Designing an antibody Fv against a Kazal-like domain

A tyrosine in a loop is the landmark of this site, at the end of a stretch where hydrophobic and acidic side chains alternate. The target is a Kazal-like domain-containing protein from a Crocinitomicaceae bacterium. All structures and binding effects described here are computed, and none is measured.

Target sequence: MKVLKSTLLGIATLIGIVSSCDKQKNNCVDTPTANSANCIDSTLIDLTGACIEVYDPVCGCNGETYSNSCHATTYGGVTSYTNGECCD

Starting Fv: VH: QVQLQQSGAELARPGASVKLSCKASGYTFTKYAISWVKQRTGQGLEWIGENNINPDIIYHNEKFRGKATLTADKSSSTAYVQLSSLTSEDSAVYFCARLDHISGWDYWGQGTLVTVSA VL: DVLMTQTPLSLPVSLGDQASISCRSSQSLQNRDGKNYLEWYLQKPGQSPKLLIYKASNRFSGVPDRFSGSGSGTDFTLKISRVEAEDLGVYYCFQQSYLPLTFGGGTKLEIK

A model of the two together, with the target as the first chain:
């Protein structure tokens, strides 16, 4: 495998990163700060726990959008979240 | 085994409040959510809201925000709905139902009749 | 709110007939995971509703195989291949994709 693709991707990645950082989705929210030392608390996770399946999104402190607050905590282990989708 | 036992019928006057209970048995209470559903006599079903129990998160039908308050007591495995400022429009049967993480409302309580009359 | 329209409102049948009930939603019930959170419930006279079908087509445990659900997006169907007396009552479709959660208006299955 030649390294030529890596060099070209490196240059394009820097340009692309700067360009994409200026775009912000309307009605999205900023990633919140974790309530604890770590954003993820594995003791919150219960993959067999029941959650409503509704789309009522929250943005977790890990920068991930979850379908709703129950999914963020019970399936994701997220310690803090803000209502709304994360900004990309 | 799984059972949701609801409290008995309520007769109330306009403007009063009532608190209905739904006692769960035969399963781990904190593993399931409890929804509340209203059915007026001879009419269809209307979702009031859901208490997730653990985590302690309430999902509201905005139509019932301020009318219906959902709570639970984990130590007694009991879910509650309090109906405030009662009117004749609140006369109905109120069901509790358990949400399963795979399917849906797999077990229902027997319903509690609330009658609001002057 | 997502409007759930059921047809027919009343469905008179003879025992042994096939029955078909339609549910149409005002917007797609297909969630981001590709699944349709559409459920069917039967309420027999004087009883609580009980779950028949979840995620559009999955039969709940203990539900006879004469019940089948189909459809996706906005159009869903419940079929009963051979109606029995115990199947009489009101059938409701129900969506869990959007707040508030909403039921269809019901379809009363009754004997001619």
């Amino acid at each position: 495998m030649k390294v030529l693709k890596s060099t070209l991707l490196g240059i394009a990645t820097l340009i692309g990163i700067v360009s994409s950082c200026d775009k912000q989705k309307n009605n999205c929210v900023d990633t919140p700060t974790a309530n604890s030392a770590n954003c993820i608390d594995s003791t919150l996770i219960d993959l067999t726990g029941a959650c409503i399946e509704v789309y009522d999104p929250v943005c977790g402190c890990n920068g991930e959008t979850y379908s709703n607050s129950c999914h963020a905590t019970t399936y994701g282990g997220v310690t803090s979240y803000t209502n709304g989708e994360c900004c990309d | 085994q799984v059972q949701l036992q609801q409290s008995g019928a309520e007769l109330a006057r306009p403007g009063a409040s009532v608190k209905l209970s739904c006692k769960a048995s035969g399963y781990t209470f904190t593993k399931y959510a409890i929804s509340w559903v209203k059915q007026r006599t001879g009419q269809g079903l209307e979702w009031i809201g859901e208490n997730n129990i653990n985590p302690d998160i309430i999902y509201h039908n905005e139509k019932f925000r301020g009318k219906a308050t959902l709570t639970a007591d984990k130590s007694s495995s009991t879910a509650y709905v309090q109906l405030s400022s009662l009117t004749s429009e609140d006369s109905a049967v109120y069901f509790c139902a358990r949400l399963d993480h795979i399917s849906g409302w797999d077990y229902w309580g027997q319903g509690t009749l609330v009658t609001v009359s002057a | 709110d997502v409007l759930m329209t059921q047809t027919p409102l009343s469905l008179p049948v003879s025992l042994g007939d096939q029955a078909s009930i339609s549910c149409r939603s005002s917007q797609s019930l297909q969630n981001r995971d590709g699944k349709n959170y559409l459920e069917w419930y039967l309420q027999k006279p004087g009883q609580s509703p009980k779950l028949l079908i979840y995620k559009a087509s999955n039969r709940f445990s203990g539900v006879p195989d004469r019940f089948s659900g189909s459809g996706s997006g906005t159009d869903f169907t419940l079929k009963i291949s051979r109606v029995e007396a115990e199947d009489l009552g009101v059938y409701y479709c129900f969506q869990q994709s959007y707040l508030p959660l909403t039921f269809g208006g019901g379809t009363k299955l009754e004997i001619k």

Numbering is sequential along each chain. Binder residues carry VH or VL, and residues without a prefix are the target's. In the starting model, VL lies along the loop from I52 to D56, which includes that tyrosine, Y55. VH meets D46 to A50, I52, and N68 to C70 at the start of a helix. Each trial is compared with the template, the best design so far, which changes only when a trial beats it.

1. What effect does VH Y59→T + VH H101→Y have on affinity? Prediction: It falls sharply. In the template, VH Y59 in CDR-H2 rests against I52 and N68 and hydrogen-bonds to N68, S69 and the C70 backbone. VH H101 in CDR-H3 lies against T48 and A50, bonding to the T48 backbone. The variant cannot be placed reliably. Threonine may be too short, or tyrosine too bulky.

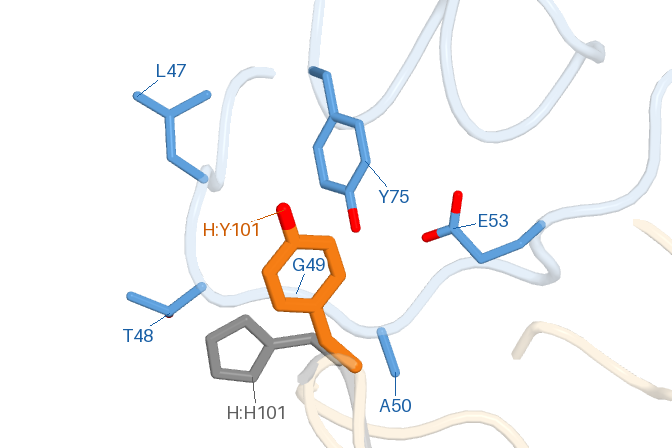
VH H101→Y is shown near T48, G49 and A50, with the old side chain gray, the new one orange and target residues blue. Only one of the repeated predictions is pictured each time, with dashes for its possible hydrogen bonds; a bond that most other predictions lack is treated as absent in the text.

2. What does VL S97→L + VL Y98→N mean for binding? Prediction: Decline. In CDR-L3, VL L97 keeps the main-chain hydrogen bond with Y55, and VL N98 only grazes V54, as the tyrosine did. VL N31 loses its bond to the E53 backbone, but the contacts at the mutated positions do not explain the drop.

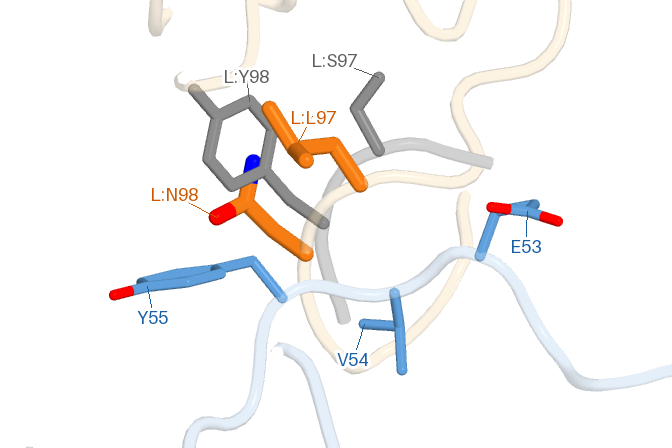
VL S97→L + VL Y98→N is shown with E53, V54 and Y55.

3. Does VL R32→Y + VL Y37→V do anything to binding? Prediction: Not really, it is about neutral. In CDR-L1, VL Y32 stays against Y55 without arginine's hydrogen bond, and VL V37 still reaches E53. VL N31 and VL Q96 lose their bonds to the E53 backbone. These polar links seem dispensable here, unless the new side chains compensate.

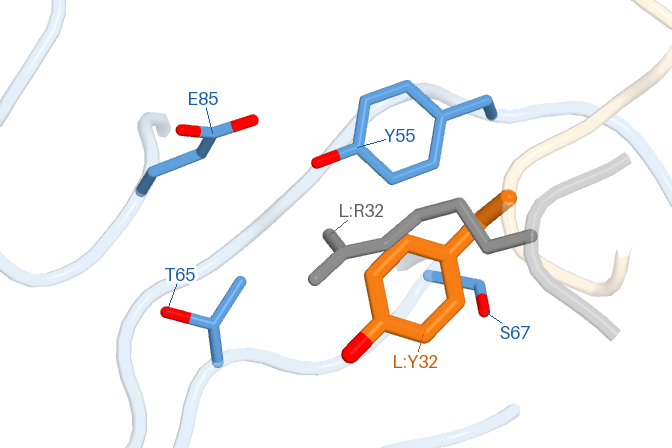
VL R32→Y is shown near Y55, T65 and S67.

4. Does VH Y59→N + VL L99→H compromise binding? Prediction: Yes, severely. VL L99 in CDR-L3 normally sits against V54 and D56, and the variant has no dependable bound structure. Asparagine can hydrogen-bond but lacks tyrosine's reach and ring, while histidine puts a polar group beside a valine. Either could be responsible.

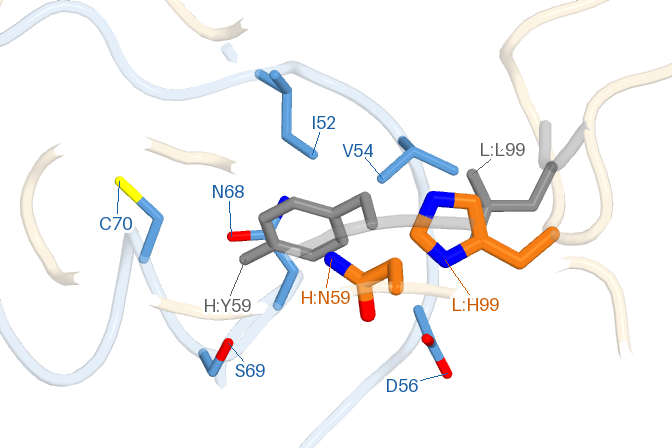
VH Y59→N + VL L99→H is shown with I52, V54, D56 and N68 to C70.

5. Is binding lost with VH K31→M + VH A33→P? Prediction: Yes, it declines. VH K31 in CDR-H1 forms a salt bridge with D46 and a hydrogen bond to T48. Methionine can make neither, though it touches T48 and keeps the main-chain bond with A50. VH P33 sits closer against A50 than alanine did, and VL Q96 loses its E53 bond. The missing charge pair is a plausible cause, although proline may also strain the loop.

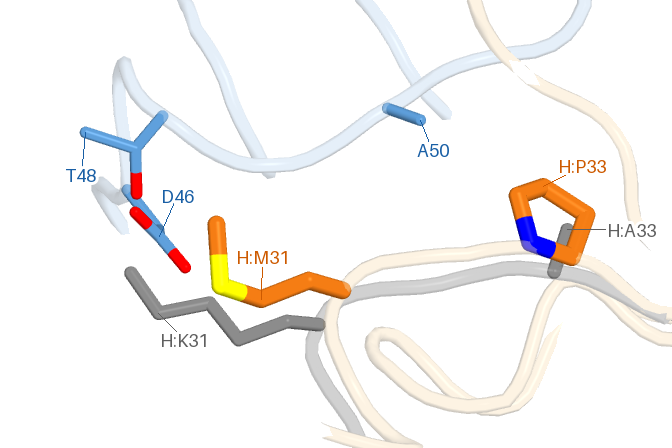
VH K31→M + VH A33→P is shown with D46, T48 and A50.

6. How does VL N31→D + VL L99→F affect affinity? Prediction: It decreases greatly. The model no longer settles on a pose. VL N31 in CDR-L1 had bonded to the E53 backbone, and aspartate would bring a negative charge near that glutamate. Phenylalanine may crowd V54 and D56. Both replacements of VL L99 so far accompany a large loss, but neither is tested alone.

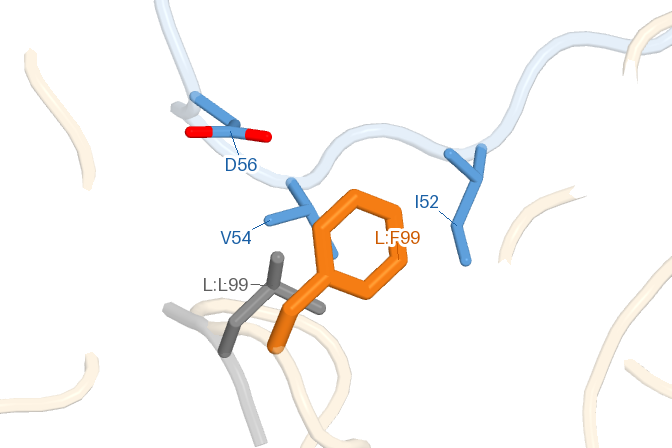
VL L99→F is shown with I52, V54 and D56.

7. Which word sums up binding with VH Y59→M + VL Y37→F? Prediction: Decline. VH M59 keeps contact with I52 and N68 but drops the hydrogen bonds to N68, S69 and C70. VL F37 still meets E53, while VL R32 leaves Y55 and VL N31 loses its E53 bond. A pose survives here, unlike in the threonine and asparagine variants, so a long hydrophobic chain may do part of the job of VH Y59.

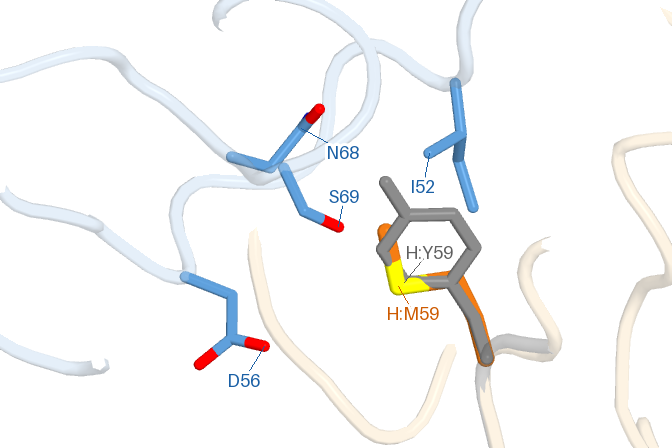
VH Y59→M is shown near I52, N68 and S69, with the old binder laid onto the new pose.

8. Does VH K31→Y + VL Y37→M change binding at all? Prediction: Yes, it weakens it. VH Y31 touches T48 but gives up lysine's bonds to D46, T48 and A50. VL M37 remains against E53. CDR-H2 rearranges its contacts, with VH N54 now bonding to D46, yet this does not make up the loss. Both uncharged replacements of VH K31 fare worse, which suggests the salt bridge matters.

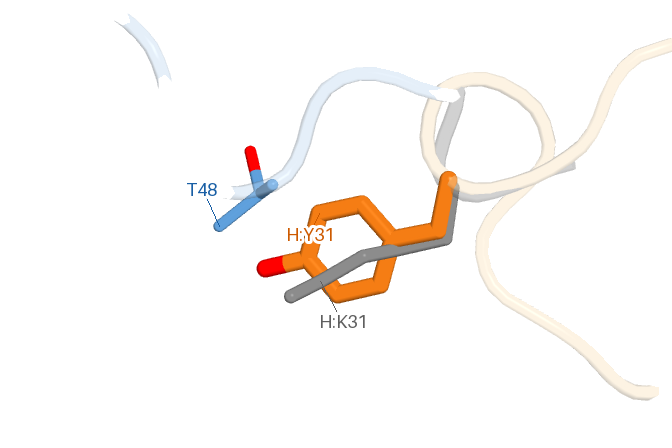
VH K31→Y is shown beside T48, with the old binder laid onto the new pose.

9. Is binding compromised by VL R32→Y + VL Y37→H? Prediction: No, it stays about the same. VL Y32 trades the hydrogen bond to Y55 for contact with both Y55 and S67, and VL H37 meets E53. VH Y59 lets go of N68, VL Q96 loses its E53 bond, and VL D33 comes near the like charge of E53. Arginine again appears replaceable.

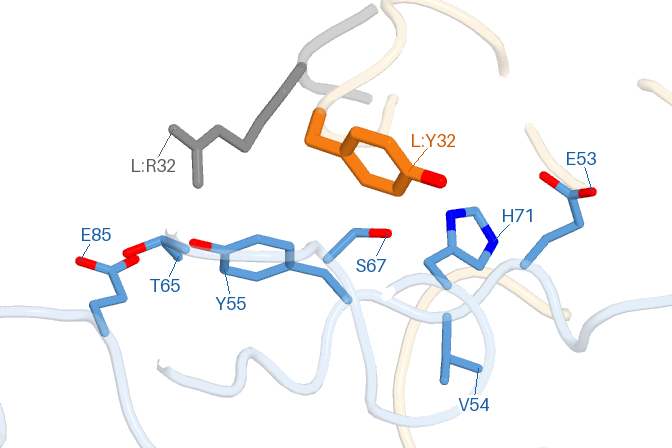
VL R32→Y is shown near E53, Y55 and S67.

10. Is binding lost with VH Y59→N + VL R32→K? Prediction: Yes, it declines steeply. No trustworthy pose emerges. Lysine keeps the positive charge beside Y55, and even an uncharged tyrosine was tolerated there. Suspicion therefore falls on VH N59, which gave the same result with a different partner in trial 4.

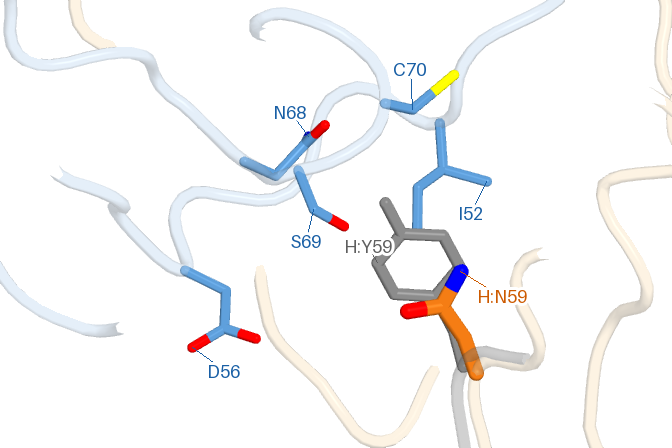
VH Y59→N is shown with I52, N68, S69 and C70.

11. What happens to affinity with VH E50→Y + VH P55→Y? Prediction: It decreases. In CDR-H2, VH Y50 keeps the I52 contact and adds a bond to its backbone. Where proline only brushed T73 and T74, VH Y55 lies against both and reaches L44, bonding to its backbone. Meanwhile VH K31 loosens against D46, VH N52 leaves C70, and VL D33 approaches E53. The large rings may gain their contacts by displacing better ones.

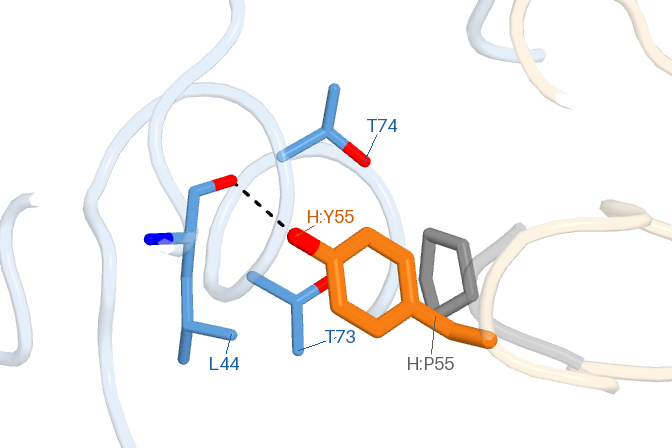
VH P55→Y is shown with L44, T73 and T74.

12. What is the consequence of VH N54→G + VL R32→P for binding? Prediction: Improvement. VH N54 in CDR-H2 only skimmed T74, and glycine makes no lasting contact. VL P32 rests against Y55 without a hydrogen bond, as suits a nonpolar ring beside an aromatic one. Nearby in CDR-H2, VH N52 gains a bond to the I52 backbone, VH Y59 gains one to the S69 backbone, and VH I57 reaches C70. Glycine may let that loop settle, or proline may steady CDR-L1. Both mutations enter the template.

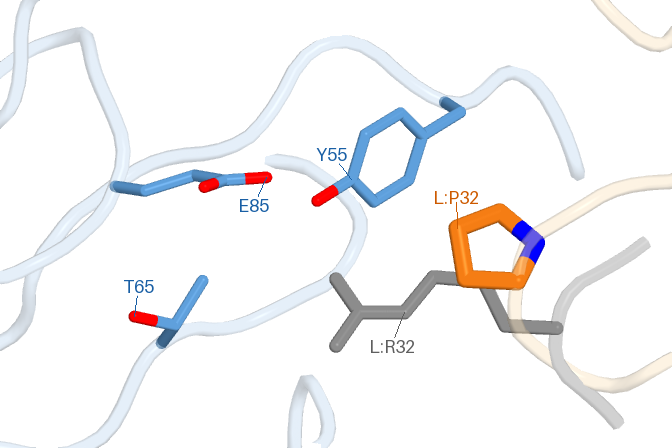
VL R32→P is shown with Y55, T65 and E85.

13. Does VH D100→A + VL D33→Y do anything to binding? Prediction: Yes, it strengthens it. VL D33 in CDR-L1 had no stable contact, whereas tyrosine lies against Y55 and S67. VH position 100 in CDR-H3 remains at the fringe of A50. VL Y37 gains a hydrogen bond to E53 and VH Y59 reaches V54, though VL N31 loses its E53 bond. The gain could come from the new ring or from removing negative charge near an acidic loop. Both mutations are carried forward.

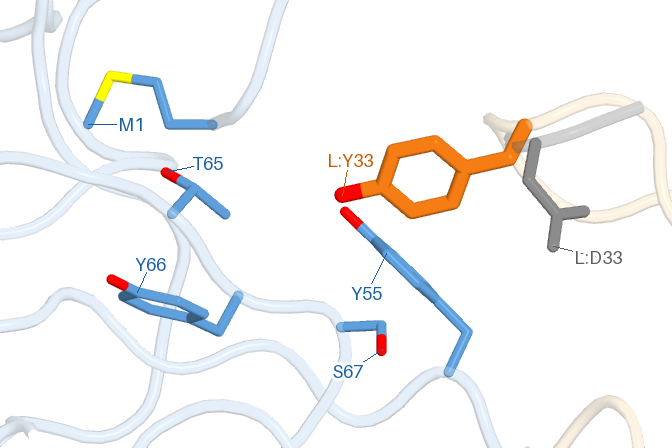
VL D33→Y is shown near Y55, T65 and S67.

14. Does VH S103→N + VL L101→F compromise binding? Prediction: Yes, badly. VH N103 in CDR-H3 presses against E53, which serine hardly reached, and VL F101 in CDR-L3 touches I52 as well as leucine's partner V54. However, VL Y37 loses its bond to E53, and VH N52 and VH L99 lose packing against I52 and C51 respectively. Extra bulk probably disturbs the center of the interface.

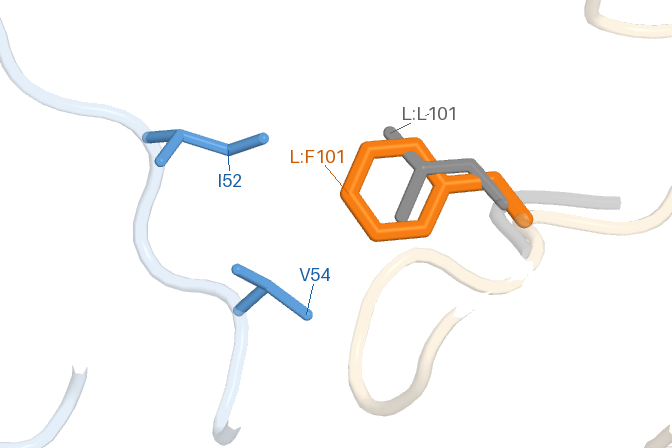
VL L101→F is shown with I52 and V54.

15. Is binding lost with VH P55→L + VL Q96→W? Prediction: Yes, it drops heavily. VL W96 in CDR-L3 covers I52 and E53 and keeps the main-chain bond with V54, but loses glutamine's bond to the E53 backbone. VH L55 settles against C70, while VH N52 loses its hold on both I52 and C70. The E53 bond also vanished in neutral trials, so crowding is the likelier explanation, despite new contacts elsewhere.

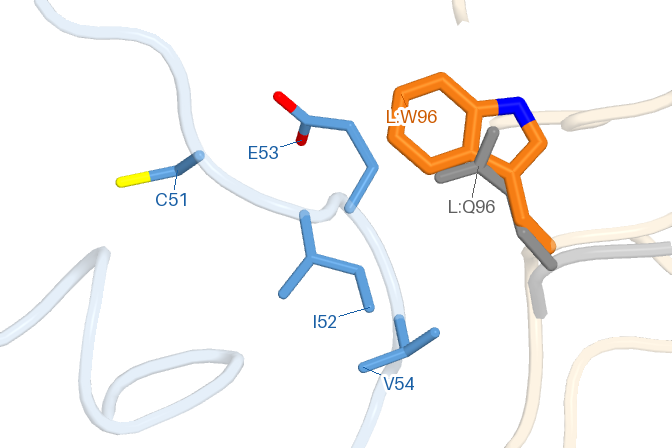
VL Q96→W is shown with C51, I52, E53 and V54.

16. What effect does VH N52→D + VH W105→Y have on affinity? Prediction: It increases. VH D52 in CDR-H2 keeps the I52 backbone bond and the C70 contact, with less packing against I52. Neither ring at VH position 105 in CDR-H3 holds the target. VH P55 and VH Y59 close in on C70 and VH H101 meets Y75, although VH Y59 gives up V54, N68 and the S69 backbone. Aspartate may accept the backbone hydrogen bond more strongly, or the smaller ring may reshape CDR-H3. The template takes both mutations.

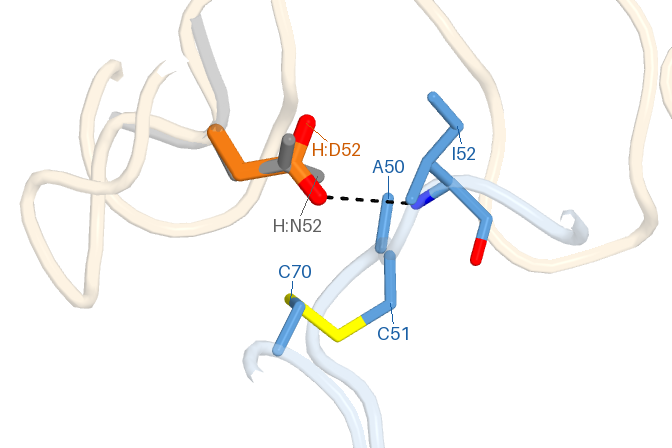
VH N52→D is shown with A50, C51, I52 and C70.

17. What change in binding follows VH S103→G + VL S97→T? Prediction: None. Glycine gives up a marginal contact with E53, and VL T97 preserves the main-chain bond with Y55, which needs no particular side chain. The result is about level, so the template stays.

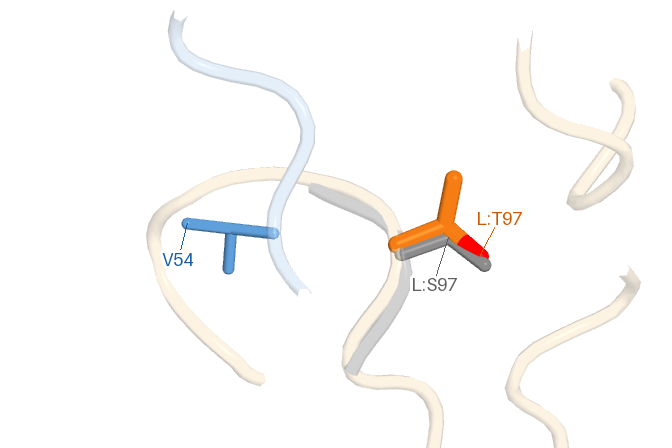
VL S97→T is shown beside V54.

The best design comes from trial 16 and carries VH N52→D + VH N54→G + VH D100→A + VH W105→Y + VL R32→P + VL D33→Y. It is predicted to bind far better than the starting Fv, with a confidently modelled interface.

Final Fv: VH: QVQLQQSGAELARPGASVKLSCKASGYTFTKYAISWVKQRTGQGLEWIGENDIGPDIIYHNEKFRGKATLTADKSSSTAYVQLSSLTSEDSAVYFCARLAHISGYDYWGQGTLVTVSA VL: DVLMTQTPLSLPVSLGDQASISCRSSQSLQNPYGKNYLEWYLQKPGQSPKLLIYKASNRFSGVPDRFSGSGSGTDFTLKISRVEAEDLGVYYCFQQSYLPLTFGGGTKLEIK

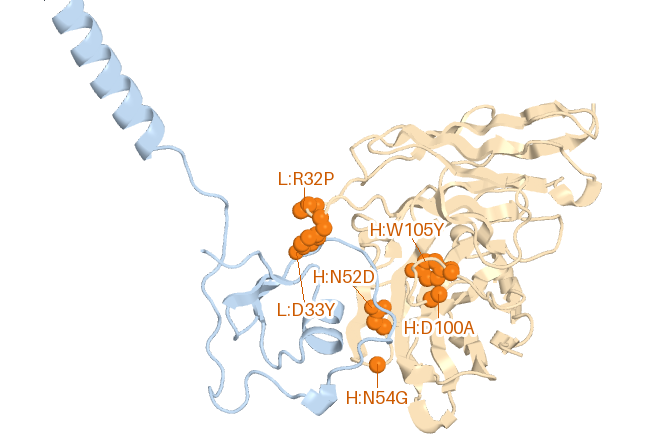
The final complex is shown with the target pale blue, the binder pale orange and the side chains that differ from the start as orange spheres.

What does this target want? The predictions favor tyrosine at VH 59, spanning I52, S69 and C70, and lysine at VH 31, pairing with D46 and bonding to T48. They favor a small hydrogen-bond acceptor at VH 52 for the I52 backbone, and rings at VL 32 and VL 33 against Y55. The best model also keeps VH H101 against T48, G49 and Y75, VL Y37 bonded to E53, VL L99 against V54, and the main chain of VL 96 and VL 97 paired with V54 and Y55.

The predictions disfavor short polar replacements for VH Y59, loss of the charge at VH 31, and larger rings at VL 96, VL 99 or VL 101, around I52 and V54. Acidic side chains near E53 also look unhelpful, and added contacts do not guarantee a gain. Because every mutation is tested with a partner, each single-position preference remains an inference.